# A Nanobody Against a Mycobacterial Anti-Sigma Factor Antagonist

The starting design was a nanobody that set all three CDR loops against an anti-sigma factor antagonist from Mycobacteriaceae, or possibly one domain of it. All structures and effects described here were computed, and none was confirmed by experiment.

Target sequence: MDGQLCTENWVGRVAVVAASGDLDMLTAPQLRDAVQAALAKDPTGLIVDLTSVEFLGSAGMQVLMETHNQTDGAQTRFAVVADGPATSRPLKITGIADLIDLFSSLDDALGNLTA

Starting nanobody: QVQLQESGGGLVQAGGSLRLSCAASGSDFLILAAGWYRQAPGKEREFVAGIDLANSTDYADSVKGRFTISRDNAKNTVYLQMNSLKPEDTAVYYCAVEVVVFYRGRGIGLDRDTYWGQGTQVTVSS

Predicted structure:
Amino acid sequence: MDGQLCTENWVGRVAVVAASGDLDMLTAPQLRDAVQAALAKDPTGLIVDLTSVEFLGSAGMQVLMETHNQTDGAQTRFAVVADGPATSRPLKITGIADLIDLFSSLDDALGNLTA
Amino acid sequence: QVQLQESGGGLVQAGGSLRLSCAASGSDFLILAAGWYRQAPGKEREFVAGIDLANSTDYADSVKGRFTISRDNAKNTVYLQMNSLKPEDTAVYYCAVEVVVFYRGRGIGLDRDTYWGQGTQVTVSS
Repeated sequence: MDGQLCTENWVGRVAVVAASGDLDMLTAPQLRDAVQAALAKDPTGLIVDLTSVEFLGSAGMQVLMETHNQTDGAQTRFAVVADGPATSRPLKITGIADLIDLFSSLDDALGNLTA
Repeated sequence: QVQLQESGGGLVQAGGSLRLSCAASGSDFLILAAGWYRQAPGKEREFVAGIDLANSTDYADSVKGRFTISRDNAKNTVYLQMNSLKPEDTAVYYCAVEVVVFYRGRGIGLDRDTYWGQGTQVTVSS
């Protein structure tokens, strides 16, 4: 079932959007919608947590780059949590990891965005 | 397996405008960088404009201020807006894209490759 892919949680004024399963053309729109819903609530930070993602395809990466472009120079800071062969490795190989704030754990990302 | 389809070339009078398009299609891929190159008869292919993943752009000096490169990631399409065209802009224009193609069937695999369009003729009459 390609239904509920994403959850939204908050740590103070930082929104955490956690995704799971595959991020491909069929499912990336759910992540995009979740990110936009979180941003509409005016967070001081937004974390996209990919820890439970099993495949990060081009459609998912496009959502991350759109989010980066939307938040770059804005008041909301954006970070991504990824540590594994399905997520952080493709992000590094594509060069996206050099453009976004990438952390290996949610605690590290939260520490950075709330400091 | 990425295919490129270029469009938008043709004949135009000096001072006119054209918009070239380069649409990429295929299986799961991401465009890392794209550019336009041109080749006039008897000359070497030369860089015209480029755009990277972060939307940073670069232009040949001869086209700065007249040409604008852009990309639409939702459509996997790269554009070249050409304004204030001059006879010396007459050339075959080529789109080039650097992509990463994603595979699942052999684990998580990534191929990086460069694809070129077939070229589209732009002719600027005086």

Residues are numbered sequentially along each chain, without an antibody numbering scheme. In CDR1, Asp28 and the backbone of Phe29 hydrogen-bonded to target Ser58, while Leu30 and Leu32 met target Thr94. CDR2 covered a greasy patch formed by target Met65, Ile96 and Leu99. In CDR3, Phe102 lay against target Gly57, Ser58 and Met61, Arg104 formed salt bridges with target Asp22 and Asp24, and Leu110 rested on target Pro90 and Ile93.

Each mutant was compared with the parent, the best design at that point. All substitutions were in the nanobody.

## The helical face and its flanking loops

Asp28Gln + Leu30Asn, both in CDR1, was predicted to be deleterious. Asp28 had bonded to the side chain and backbone of target Ser58, and Leu30 had touched target Met61, Gln62 and Thr94. The mutant could not be docked with confidence. Either the longer, uncharged glutamine or the loss of leucine's nonpolar surface could have been responsible.

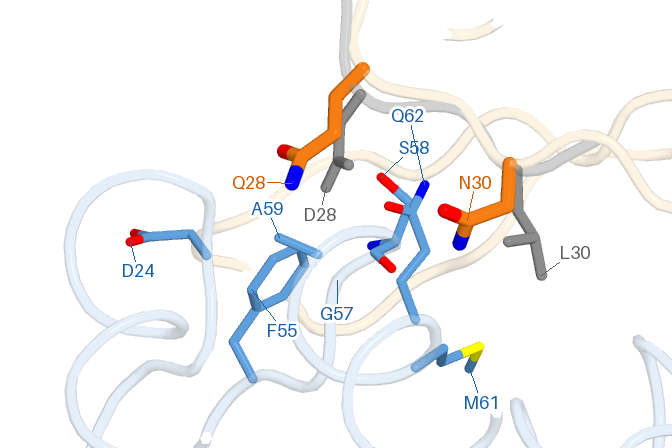
Asp28Gln + Leu30Asn laid onto the parent's pose near target Ser58, Met61 and Gln62, with old side chains in gray, new ones in orange and target residues in blue. These views use one predicted model apiece and draw its polar contacts as dashes; the description keeps to bonds found in a majority of the models.

Phe29Trp + Leu110Glu ranked lower than the parent and gave no reliable placement. Phe29 had bonded to target Ser58 through its backbone, which tryptophan could in principle also do. Glutamate, however, put a charge where leucine had covered target Pro90 and Ile93. That seemed the likelier cost, although the larger ring may have contributed.

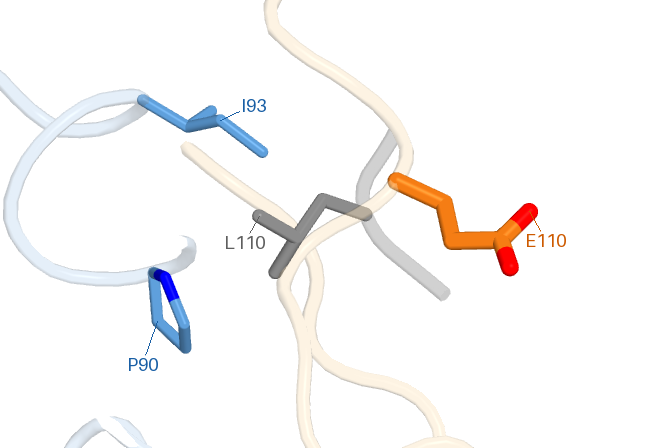
Leu110Glu beside target Pro90 and Ile93.

The prediction for Leu32Phe + Phe102Ser was harmful too. Leu32 had leaned on target Thr94, and the Phe102 ring had spread over target Gly57, Ser58 and Met61. Glycine leaves a flat surface that suits a ring, and serine could cover little of it. With the mutant's pose uncertain, this loss could not be separated from the added bulk at position 32.

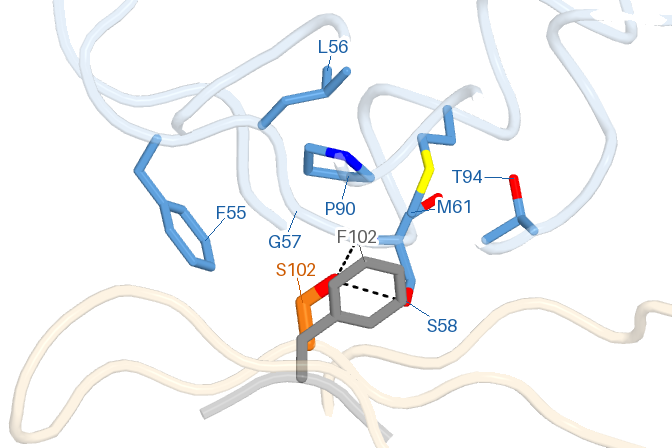
Phe102Ser with target Gly57, Ser58 and Met61.

Leu53Ile + Ile108Gln was predicted to be beneficial and became the parent. In CDR2, Leu53 had reached target Met65, Ile96 and Leu99, whereas isoleucine kept only Ile96. In CDR3, Ile108 had touched just target Ala86. Glutamine added target Phe55 and Pro90, and its backbone hydrogen-bonded to target Arg89.

Elsewhere, the backbone of framework Asn73 bonded to target Gln62, Phe102 gained target Phe55, and Leu30 left target Met61. The nanobody seemed to have settled slightly differently, and neither substitution could be credited alone.

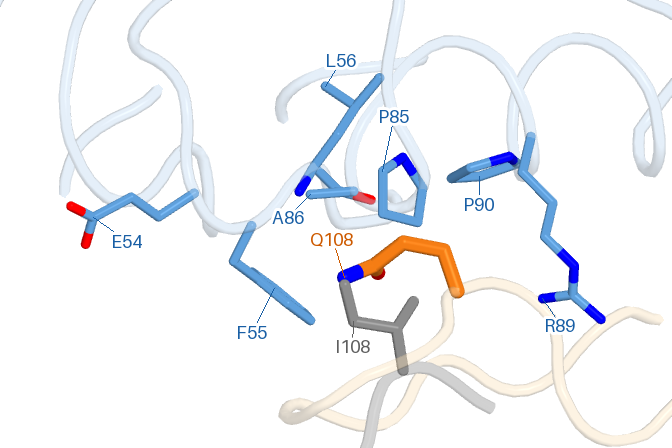
Ile108Gln among target Phe55, Ala86, Arg89 and Pro90.

Phe29Ser + Ile53Ser ranked far lower, and no dependable complex emerged. Serine could still offer the backbone bond that Phe29 had made to target Ser58, but it was a poor replacement for isoleucine against target Ile96. A small hydroxyl side chain on that hydrophobic patch was a plausible cause.

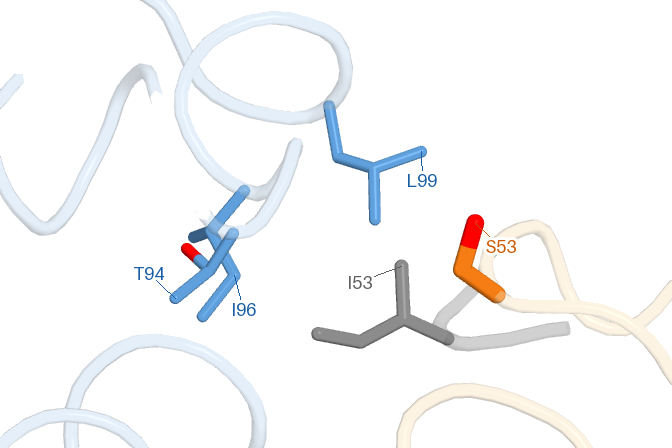
Ile53Ser near target Thr94, Ile96 and Leu99.

Tyr103Leu + Gln108Leu, both in CDR3, was predicted to be harmful and left the pose in doubt. Tyr103 had only grazed target Phe55, while Gln108 had fitted among target Phe55, Ala86, Arg89 and Pro90. A branched hydrocarbon may have suited this partly polar edge less than a flexible amide, or the tyrosine may have helped shape the loop.

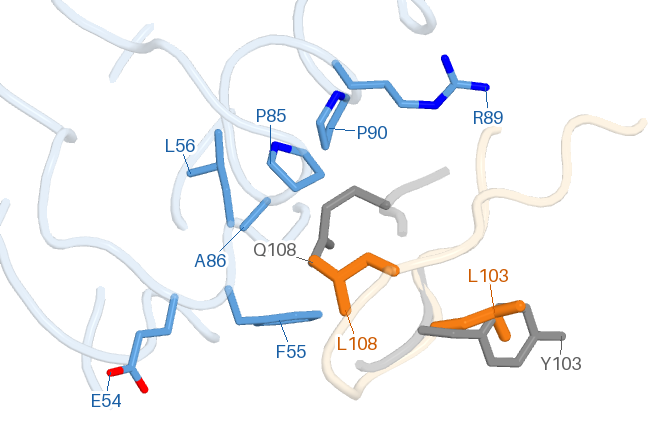
Tyr103Leu + Gln108Leu near target Phe55, Ala86, Arg89 and Pro90.

## Around target Thr94 and Leu99

Leu32Ile ranked higher and was carried forward. Both isomers touched target Thr94, and the one new contact lay elsewhere, between Ile53 and target Leu99. Since size and hydrophobicity were unchanged, the gain presumably came from shape. Branching closer to the backbone may have fitted the threonine better or eased CDR2 into place.

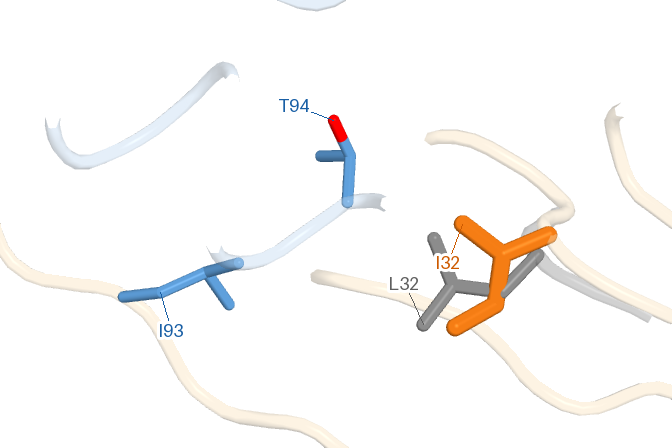
Leu32Ile beside target Ile93 and Thr94.

Ile32Phe was predicted to be strongly deleterious. The contact of isoleucine with target Thr94 gave way to a model with no trustworthy pose. This single substitution suggested that the space held a compact aliphatic group but not a ring, which could also help explain the earlier Leu32Phe + Phe102Ser result.

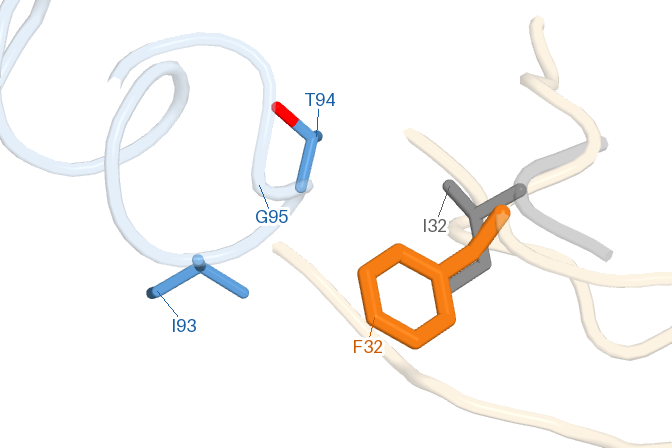
Ile32Phe beside target Ile93, Thr94 and Gly95.

Ala54Asp, in CDR2, was predicted to be neutral, and the parent was retained. Aspartate touched target Leu99 just as alanine had. That a charge was tolerated beside a leucine suggested a position on the rim, where the carboxylate could remain in water.

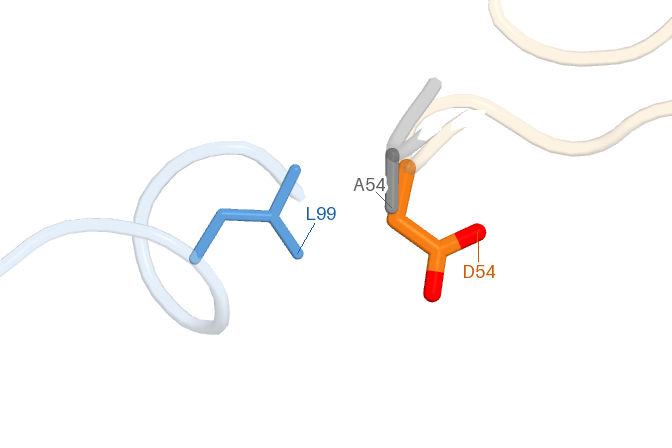
Ala54Asp next to target Leu99.

Asp52Asn + Asn55Arg ranked lower. Neither CDR2 position held a lasting contact with the target before or after, but Ile53 lost touch with target Leu99. The pair made the loop more positive and may have altered its conformation, though the contacts offered little explanation.

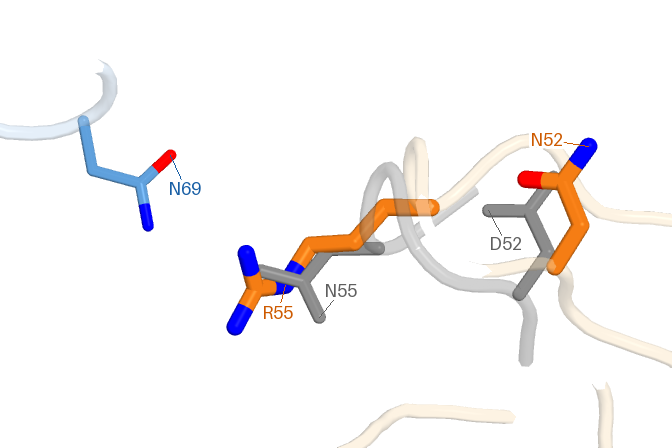
Asp52Asn + Asn55Arg with target Asn69.

## Charged and nonpolar contacts across the site

The predicted effect of Arg104Met + Arg112Trp, both in CDR3, was severely harmful, with no credible docking. Arg104 had lain against target Phe55 and paired with target Asp22 and Asp24, while Arg112 had merely brushed target Ile93. Methionine could mimic the arginine's nonpolar stem but not its charge. Losing the salt bridges was the obvious suspect, although the bulky tryptophan was not tested alone.

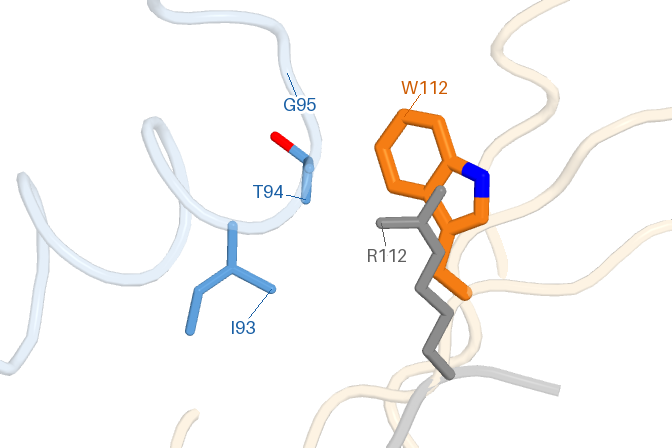
Arg112Trp near target Ile93, Thr94 and Gly95.

Asp28Thr + Leu110Gln also ranked far lower and could not be placed reliably. It removed the carboxylate that had bonded to target Ser58 and put an amide where leucine had met target Pro90. Both positions had appeared in earlier unfavorable pairs, consistent with a preference for aspartate at 28 and a hydrocarbon at 110.

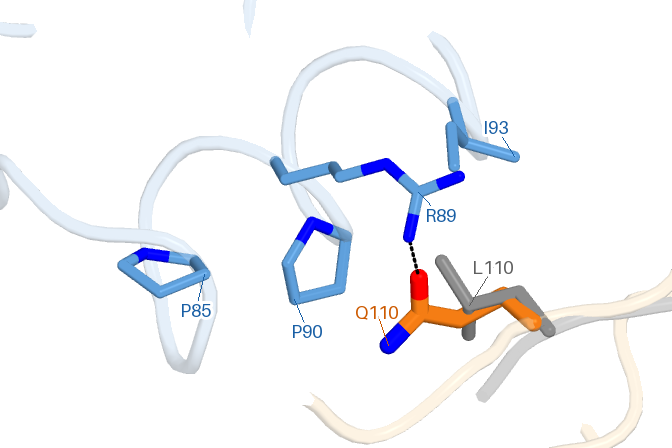
Leu110Gln near target Arg89, Pro90 and Ile93.

Gln108Ile + Leu110Ile was predicted to be deleterious. In this parent, Gln108 had touched target Phe55 and Leu110 had touched target Pro90. The isoleucines kept those contacts and added target Ala86 and Ile93, respectively, so the contacts did not account for the decline. It was, however, another unfavorable mutant with a hydrocarbon in place of the amide at 108.

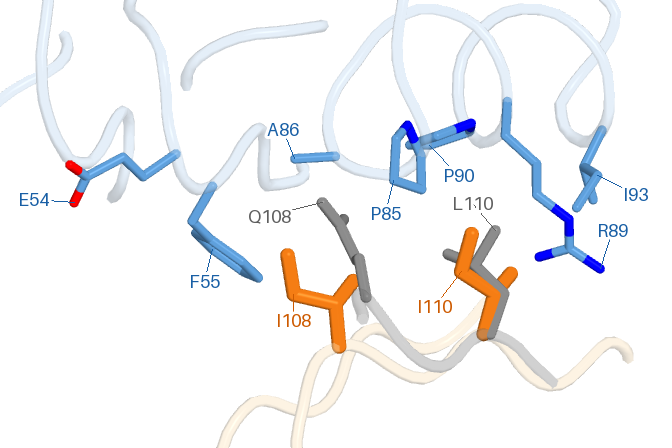
Gln108Ile + Leu110Ile facing target Phe55, Ala86, Pro90 and Ile93.

Phe29Ser + Ala54Leu was predicted to be helpful and became the new parent. Position 29 only skimmed target Ser58 with either side chain. Leucine at 54 kept the contact with target Leu99 and extended to target Asp98. Asn73 gained target Met65 and Phe102 gained target Thr94, while Ile53 lost target Leu99.

Fuller coverage of the rim by leucine was a reasonable explanation, though it was not isolated. The tolerance of Ser29 here also pointed to Ile53Ser as the main liability in the earlier double-serine mutant.

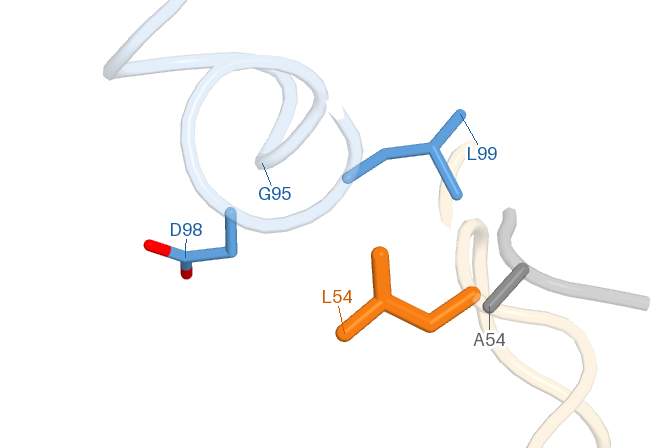
Ala54Leu beside target Gly95, Asp98 and Leu99.

Arg104His + Leu110Ile ranked far below this parent. Histidine still touched target Phe55 and hydrogen-bonded to target Asp22, but the salt bridges to both target aspartates were gone. Ile110 kept target Pro90 and Ile93 while losing target Arg89, and Arg112 gained a bond to the backbone of target Ile93. Shorter and mostly uncharged, histidine was probably unable to serve the acidic pair as arginine had.

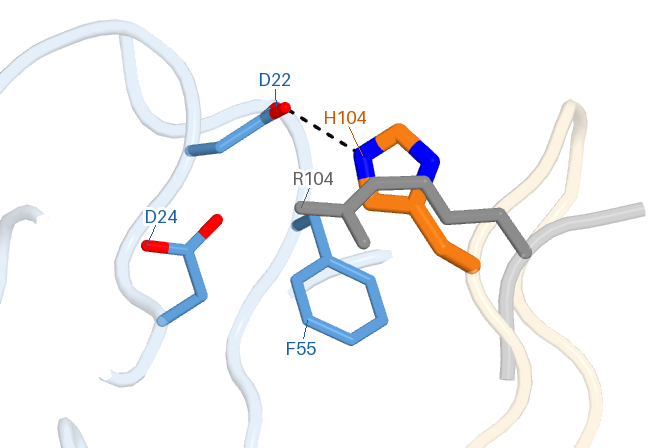
Arg104His with target Asp22, Asp24 and Phe55.

For Gly105Ser + Leu110Ile the prediction was beneficial, and both substitutions were kept. Position 105 in CDR3 made no persistent contact with the target as either residue. Ile110 again held target Pro90 and Ile93 without Arg89, and Leu30 lost target Thr94. The contacts did not explain the gain, although serine may have restrained a loop that glycine left flexible.

Because Leu110Ile was compatible with an improvement, the declines in the two earlier mutants that carried it more probably arose at positions 108 and 104.

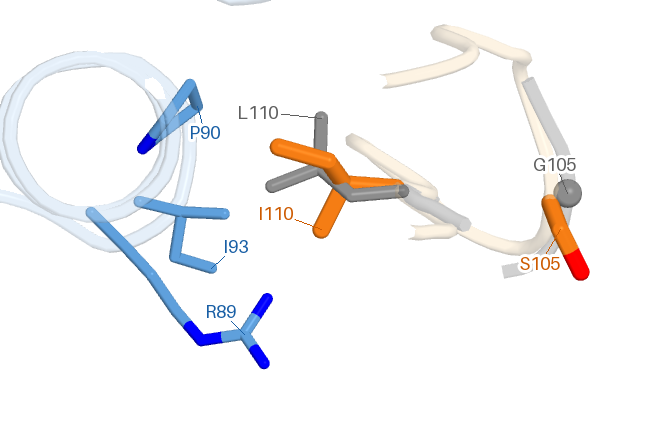
Gly105Ser + Leu110Ile near target Arg89, Pro90 and Ile93.

## CDR1 and CDR2 against the helices

Asp28Gln + Ile32Tyr was predicted to be very harmful, and the model found no convincing pose. The mutant gave up the aspartate that had bonded to target Ser58 and placed a ring where isoleucine had met target Thr94. Given the result with phenylalanine alone, crowding at position 32 might have been enough, so the cost of Asp28Gln remained uncertain.

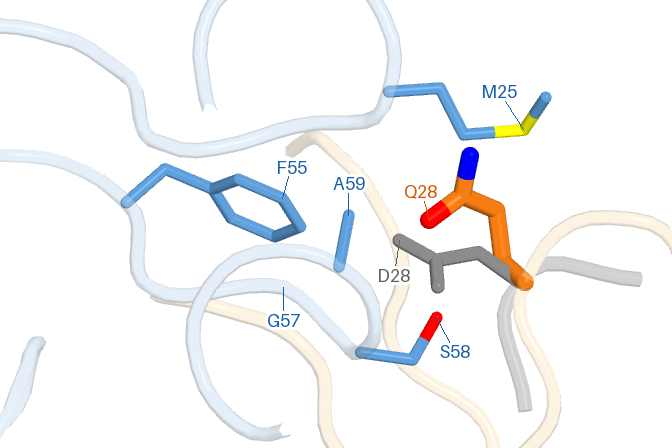
Asp28Gln near target Gly57, Ser58 and Ala59.

Ser29Tyr + Ile53Leu ranked much lower. Tyr29 made a backbone hydrogen bond to target Ser58, which serine had scarcely reached. Leu53 kept target Met65 but exchanged target Gly95 for Ile96, and Leu30 lost target Met65. These modest shifts did not explain so large a drop. Both substitutions did move back toward the starting design, restoring a ring at 29 and leucine at 53.

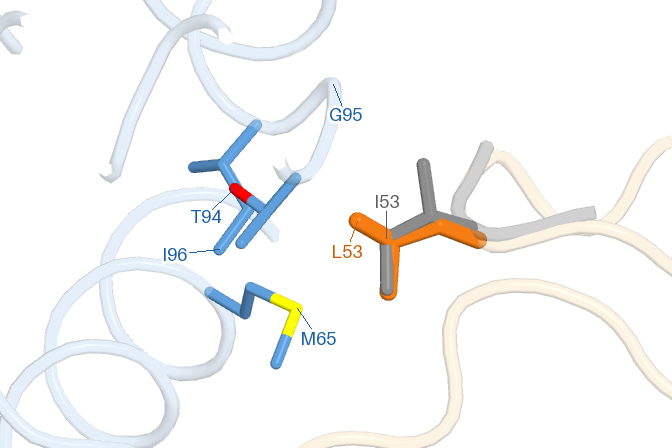
Ile53Leu among target Met65, Gly95 and Ile96.

## The interface as a whole

The best design overall carried Phe29Ser + Leu32Ile + Leu53Ile + Ala54Leu + Gly105Ser + Ile108Gln + Leu110Ile. It ranked far higher than the starting design, and its interface was predicted with confidence.

Final nanobody: QVQLQESGGGLVQAGGSLRLSCAASGSDSLIIAAGWYRQAPGKEREFVAGIDILNSTDYADSVKGRFTISRDNAKNTVYLQMNSLKPEDTAVYYCAVEVVVFYRSRGQGIDRDTYWGQGTQVTVSS

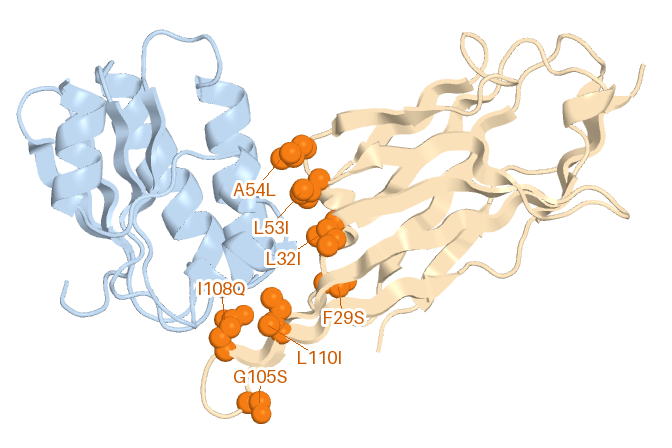
The final complex, with the target in pale blue, the nanobody in pale orange and the side chains that differ from the start as orange spheres.

The predictions favored a hydrophobic center held between polar anchors. On the polar side, these were Asp28 bonding to target Ser58 and the long, cationic Arg104 bridging target Asp22 and Asp24. Glutamine was preferred at 108, where it finally lay among target Phe55, Ala86 and Pro90 and bonded to the backbone of target Leu56.

In the center, the favored arrangement put the Phe102 ring over target Phe55, Gly57 and Met61, with aliphatic side chains around it. Ile32 and Val100 met target Thr94, Leu30 and Ile53 met target Met65, Leu54 covered target Asp98 and Leu99, and Ile110 rested on target Pro90 and Ile93. Serine suited the peripheral positions 29 and 105. Most of these preferences were inferred from paired substitutions, and the most direct evidence was for isoleucine at 32.

The predictions argued against a ring at 32, against polar side chains at 30, 53, 102 or 110, against a hydrocarbon at 108, and against giving up the charge at 28 or 104.